The target is a DUF465 domain-containing protein from Flavobacteriaceae.

Target sequence: MIYGVDERQQLERLHDRHKRLSLDVFDSVSTNLEKELIAEKKKELRETSLELESLMSKLHRVNS

Starting binder: HNKLLMEIIKPFIKTIIKLLKIMFKEESPKIKKEISKVISILKKAIKQKSEKSMKKTLKKARKELKKLIKKVPKKHKAYFEAQLELLEILIKQL

The predicted pose of the binder on its target:
């Protein structure tokens, strides 16, 4: 494995978190939850996406 | 380029497909058709044998997903935009 075990595990955790948050945002909108709660979930989703981008960019740079 | 990168990216593509399929049952027939188009292109991307061809195919999926997002109900746009954001990240890495 070119990447360490810890990096692979972190990538999987972030990937799972992104999936869970995506479904949570959908459920929250579908059940008509408060706008502030939905915004909070969207913020968490955006933060997760940024962490994924950062980790993927780091792994790509190391292996290029 | 590093072919390991394609193996890292494929699970993310599969996840986008799964999440789009979940919305399939919640949308009108018109929207279902557009979702199917995006899914078809993403499945094709998984089958590509080079990073270059995978990137090209993912860019086609991005174009169709952007069109889909314009058509979906306002309350559903955030869900599809999250998938577009992930897709953009994948394209950027290739």

All structures and binding outcomes here are computed, not measured.

Does the swap N2Y tend to improve or spoil binding?

Prediction: It seems to do neither. With either Asn or Tyr at this spot in its first helix, the binder finds no reliable placement on the target. The starting design remains the baseline.

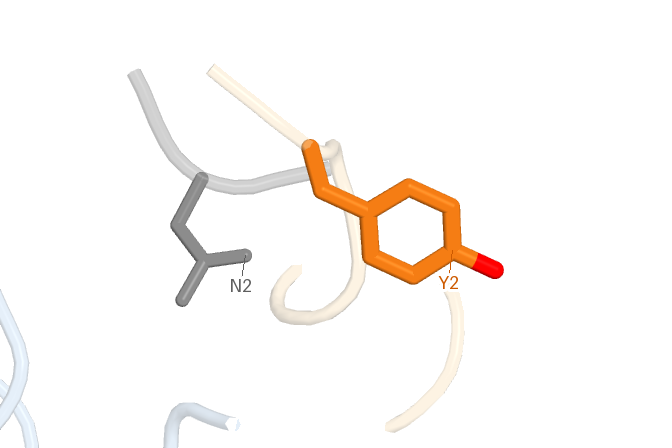
N2Y, with the old binder overlaid on the new pose, the old side chain gray and the new one orange; target residues would be blue, but none is close enough to draw. Throughout, dashed lines are the polar contacts of just the one model drawn; the text counts only contacts that most of the models share.

Does the Q83E mutant outperform the baseline?

Prediction: No, it underperforms. The swap puts a negative charge on the binder's fourth helix, but neither version docks convincingly, so contacts cannot explain the decline.

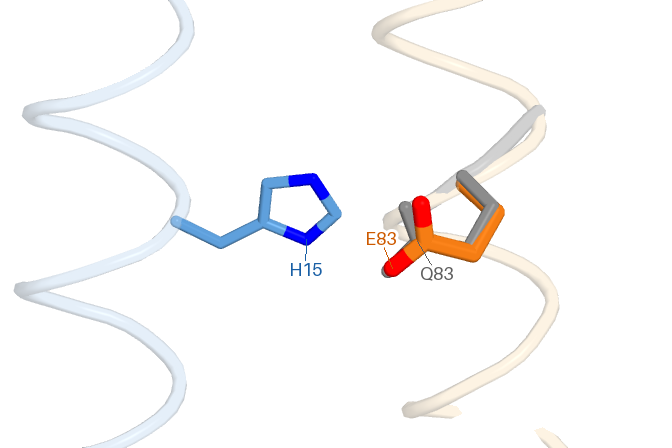
Q83E, with the old binder overlaid on the new pose, and target His15.

What happens to binding if we go with F12Y?

Prediction: It is roughly unchanged. Tyr keeps the aromatic ring of the binder's Phe12 and adds a hydroxyl. The pose stays uncertain, and we keep Phe.

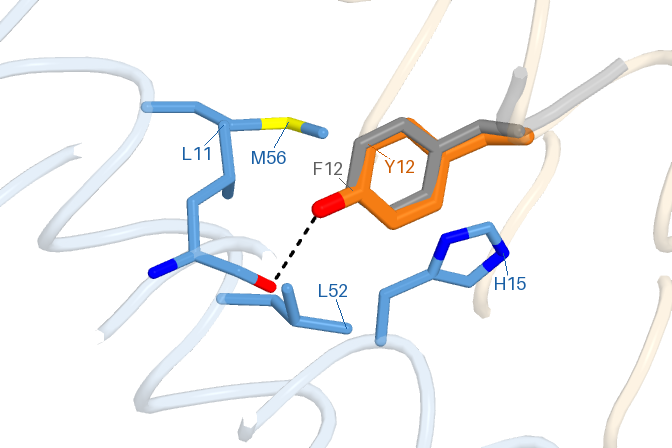
F12Y with target Leu11, His15, Leu52 and Met56.

Is binding worse or better with K18Q+Q93N?

Prediction: Better, and a credible pose now emerges. Asn93, in the binder's fourth helix, rests against target Met56 and hydrogen-bonds to the backbone of Ser57. Gln18, in its first helix, grazes target Lys19. Removing a positive charge near that lysine may help, as may the shorter amide at 93, but we cannot divide the credit. This mutant becomes the baseline.

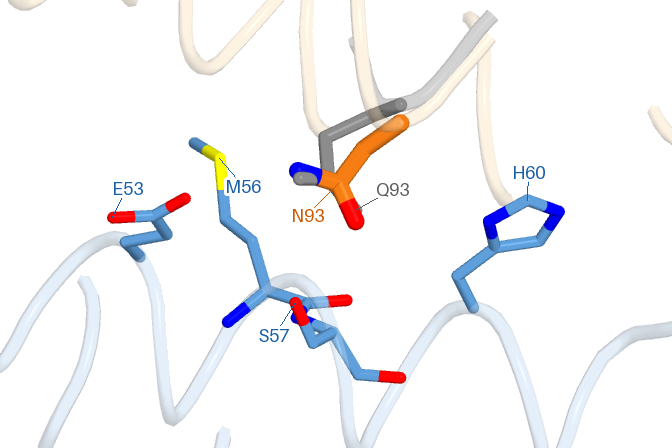
Q93N with target Glu53, Met56, Ser57 and His60.

Would passing over F12I mean missing a better binder?

Prediction: No, binding declines. In the baseline, the binder's Phe12 lies against target Leu11, His15, Leu52 and Met56, a largely hydrophobic patch. With Ile, the pose becomes unreliable. A smaller, branched side chain probably cannot cover the patch as a flat ring does.

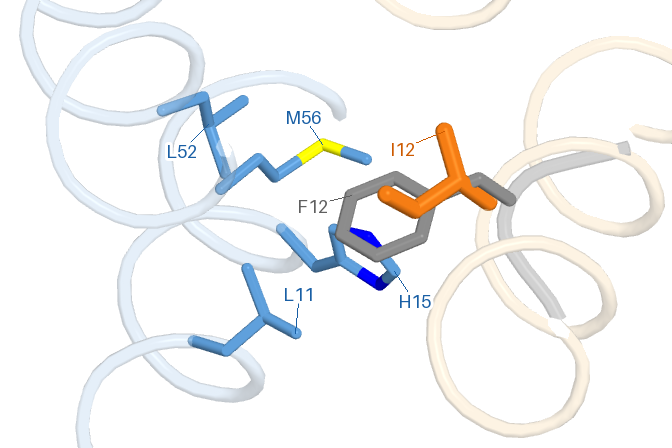
F12I with target Leu11, His15, Leu52 and Met56.

Does Q83Y compromise binding relative to the baseline?

Prediction: Yes, it does. The binder's Gln83 hydrogen-bonds to target Ser22, whereas the Tyr mutant has no dependable pose. Since Glu also did worse here, albeit in the starting design, the site may prefer a neutral, flexible amide to a charge or a bulky ring.

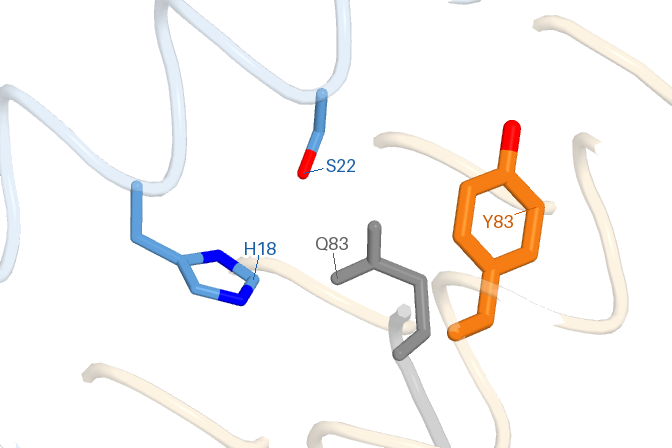
Q83Y with target His18 and Ser22.

Is L4A likely to improve or spoil binding?

Prediction: Apparently neither. Leu4, early in the binder's first helix, leans on Tyr3 in the target's N-terminal loop, while Ala makes no lasting contact. That packing seems dispensable, though with nothing gained we keep Leu.

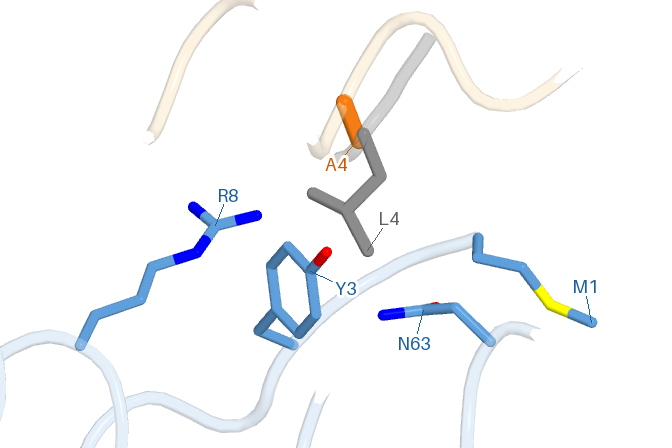
L4A with target Met1, Tyr3, Arg8 and Asn63.

Does the F12L mutant beat the baseline?

Prediction: No, it falls short. Phe12's seat on target Leu11, His15, Leu52 and Met56 again gives way to an uncertain pose. Both Leu and Ile do worse, while Tyr made no difference in the starting design, which suggests that the ring matters beyond hydrophobicity alone.

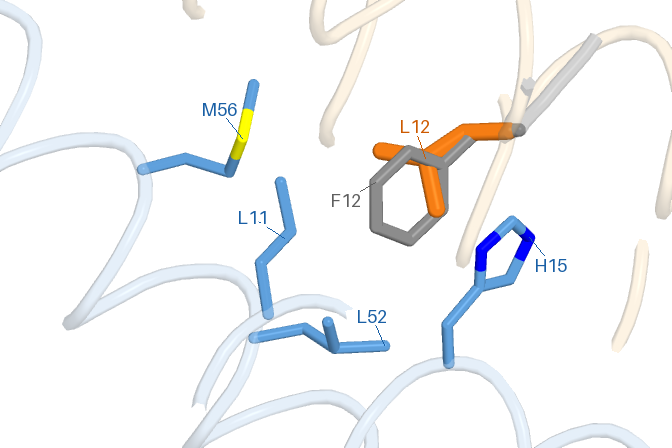
F12L with target Leu11, His15, Leu52 and Met56.

What becomes of binding with E26L+I89F?

Prediction: It gets weaker. In the baseline, Glu26 in the binder's first helix lies against target Phe26, and Ile89 in its fourth nestles against target Ser49, Glu53 and Met56. The mutant no longer docks reliably. Phe may crowd the site at 89, but either swap could be responsible.

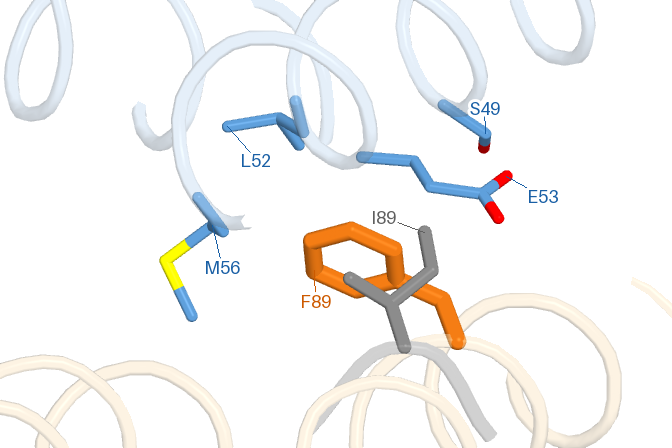
I89F with target Ser49, Leu52, Glu53 and Met56.

Does binding come out worse or better with E85P?

Prediction: Worse. The binder's Glu85 forms a salt bridge with target Arg46, and both touches and hydrogen-bonds to Ser49. With Pro, the pose is in doubt. Proline gives up those polar bonds and, lacking a backbone NH, may also distort the fourth helix.

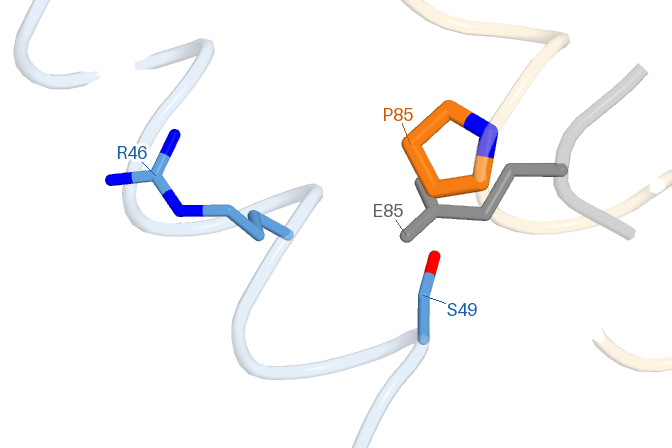
E85P with target Arg46 and Ser49.

Would we miss a better binder by skipping E85L?

Prediction: No, it binds about the same. Leu85 only brushes target Arg46 and Ser49, but contacts appear elsewhere: binder Leu19 meets target Ser22, binder Ile22 meets target Phe26, and binder Gln83 hydrogen-bonds to target His18. These may offset the loss. The salt bridge thus seems replaceable, pointing to helix disruption as proline's likelier problem. Glu85 stays.

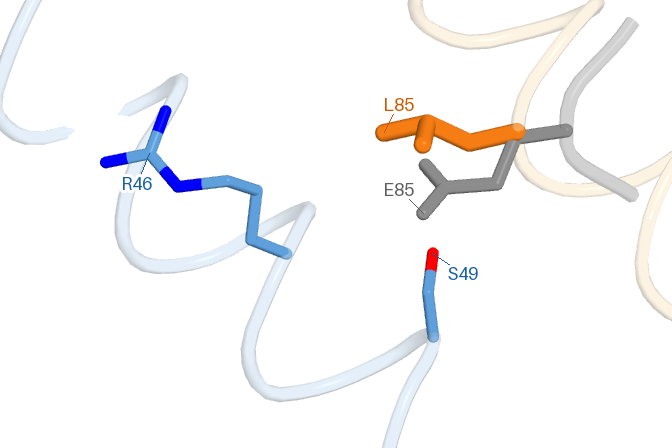
E85L with target Arg46 and Ser49.

Does L19Q+I89S compromise binding?

Prediction: Yes, it does. Leu19 in the binder's first helix sits against target Leu23, and Ile89 against target Ser49, Glu53 and Met56. Making both polar leaves no trustworthy pose. Lost hydrophobic packing is a plausible cause, though this mutant cannot tell us which position matters.

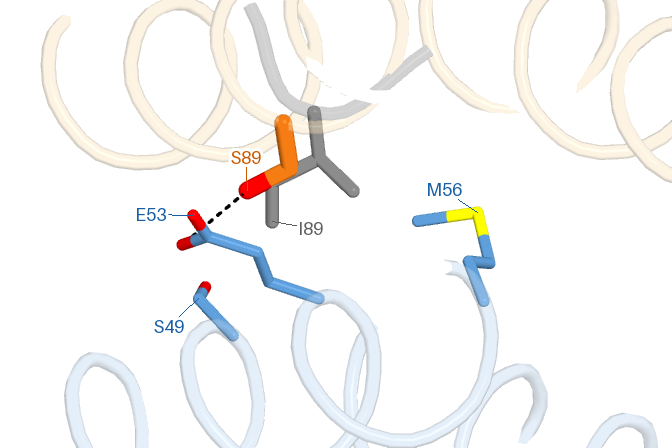
I89S with target Ser49, Glu53 and Met56.

Does I8F tend to help or hurt binding?

Prediction: It seems to do neither. Ile8, in the binder's first helix, scarcely reaches target Leu11 and Leu59. The larger Phe settles against both and against Arg8 too. The contacts do not explain why this fuller packing brings no gain, and Ile stays.

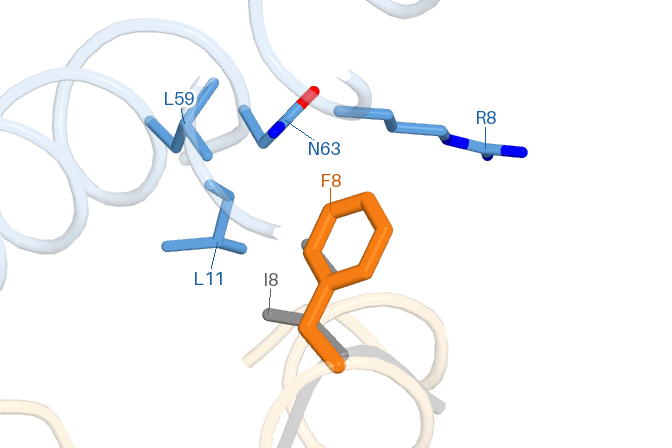
I8F with target Arg8, Leu11, Leu59 and Asn63.

Does I89S alone outperform the baseline?

Prediction: No, it underperforms. Small, polar Ser replaces the side chain that meets target Ser49, Glu53 and Met56, and the docking becomes uncertain. This swap is enough to do harm, probably by leaving a gap beside Met56. The effect of L19Q remains unknown.

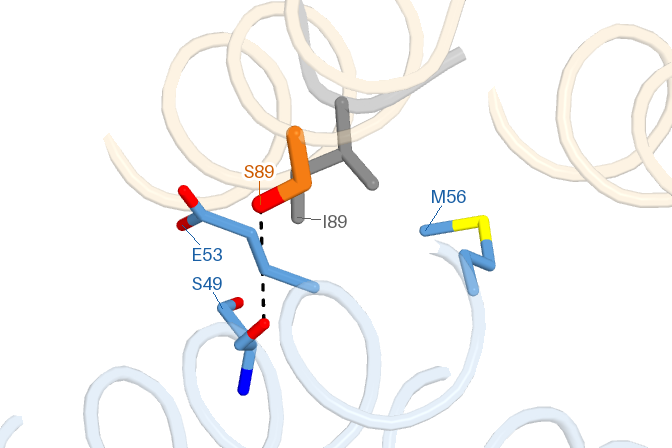
I89S with target Ser49, Glu53 and Met56.

What happens to binding if we choose L5M?

Prediction: It improves greatly. Leu5, in the binder's first helix, only skims target His60, whereas Met packs against both Leu59 and His60. Binder Asn93 now meets His60 as well. Methionine's longer, unbranched chain probably reaches a surface that Leu cannot. This mutant is the new baseline.

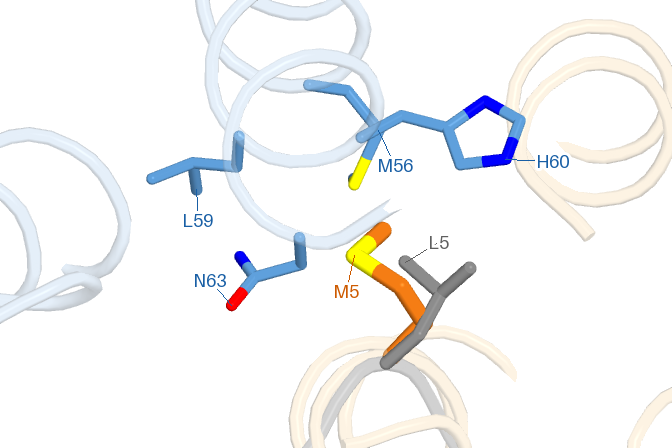
L5M with target Met56, Leu59, His60 and Asn63.

Is binding worse or better with M23A?

Prediction: Better. At this position in the binder's first helix, Ala touches target Phe26 just as Met did. Elsewhere, binder Asn93 gains a hydrogen bond to target His60, while binder Lys75 loses contact with target Val29, and binder Tyr79 with target Leu23. The smaller side chain may let the binder settle differently, although the contacts alone do not establish why that helps. We keep this swap.

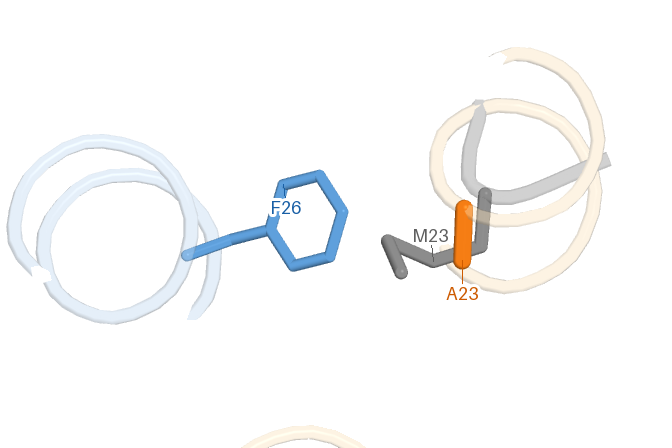
M23A with target Phe26.

The best design overall carries K18Q+Q93N+L5M+M23A. It has a confident modelled interface and is predicted to bind far better than the start.

Final binder: HNKLMMEIIKPFIKTIIQLLKIAFKEESPKIKKEISKVISILKKAIKQKSEKSMKKTLKKARKELKKLIKKVPKKHKAYFEAQLELLEILIKNL

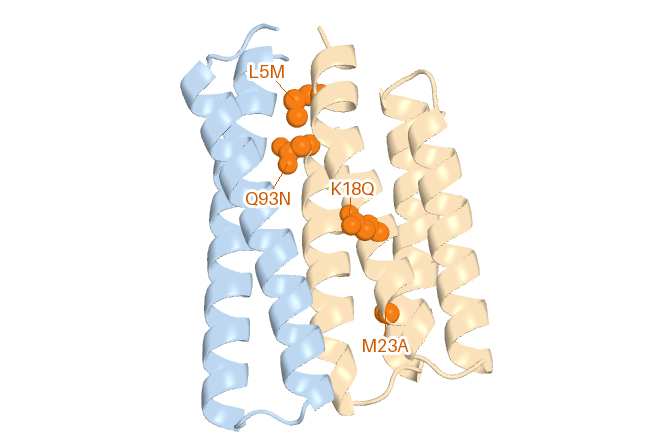
The final complex, with the target pale blue, the binder pale orange and the side chains that differ from the start as orange spheres.

So what does this target want? The predictions favor a binder that lays its first and fourth helices along the target's helices, with hydrophobic packing around target Met56. That means an aromatic Phe at binder position 12 over target Leu11, His15, Leu52 and Met56; Ile at 89 against target Ser49, Glu53 and Met56; and a long, flexible Met at 5 reaching target Met56, Leu59 and His60. Beside target Phe26, a small Ala at 23 is preferred to Met.

Among polar contacts, the predictions favor neutral amides: Gln83 bonding to target Ser22, and Gln18 and Asn93, tested only as a pair, bonding to target Lys19 and His60 respectively. Position 85 accepts either Glu or Leu, while trimming Leu4 or enlarging Ile8 changes little. They argue against Leu or Ile at 12, Glu or Tyr at 83, Pro at 85, Ser at 89, and the combination E26L+I89F.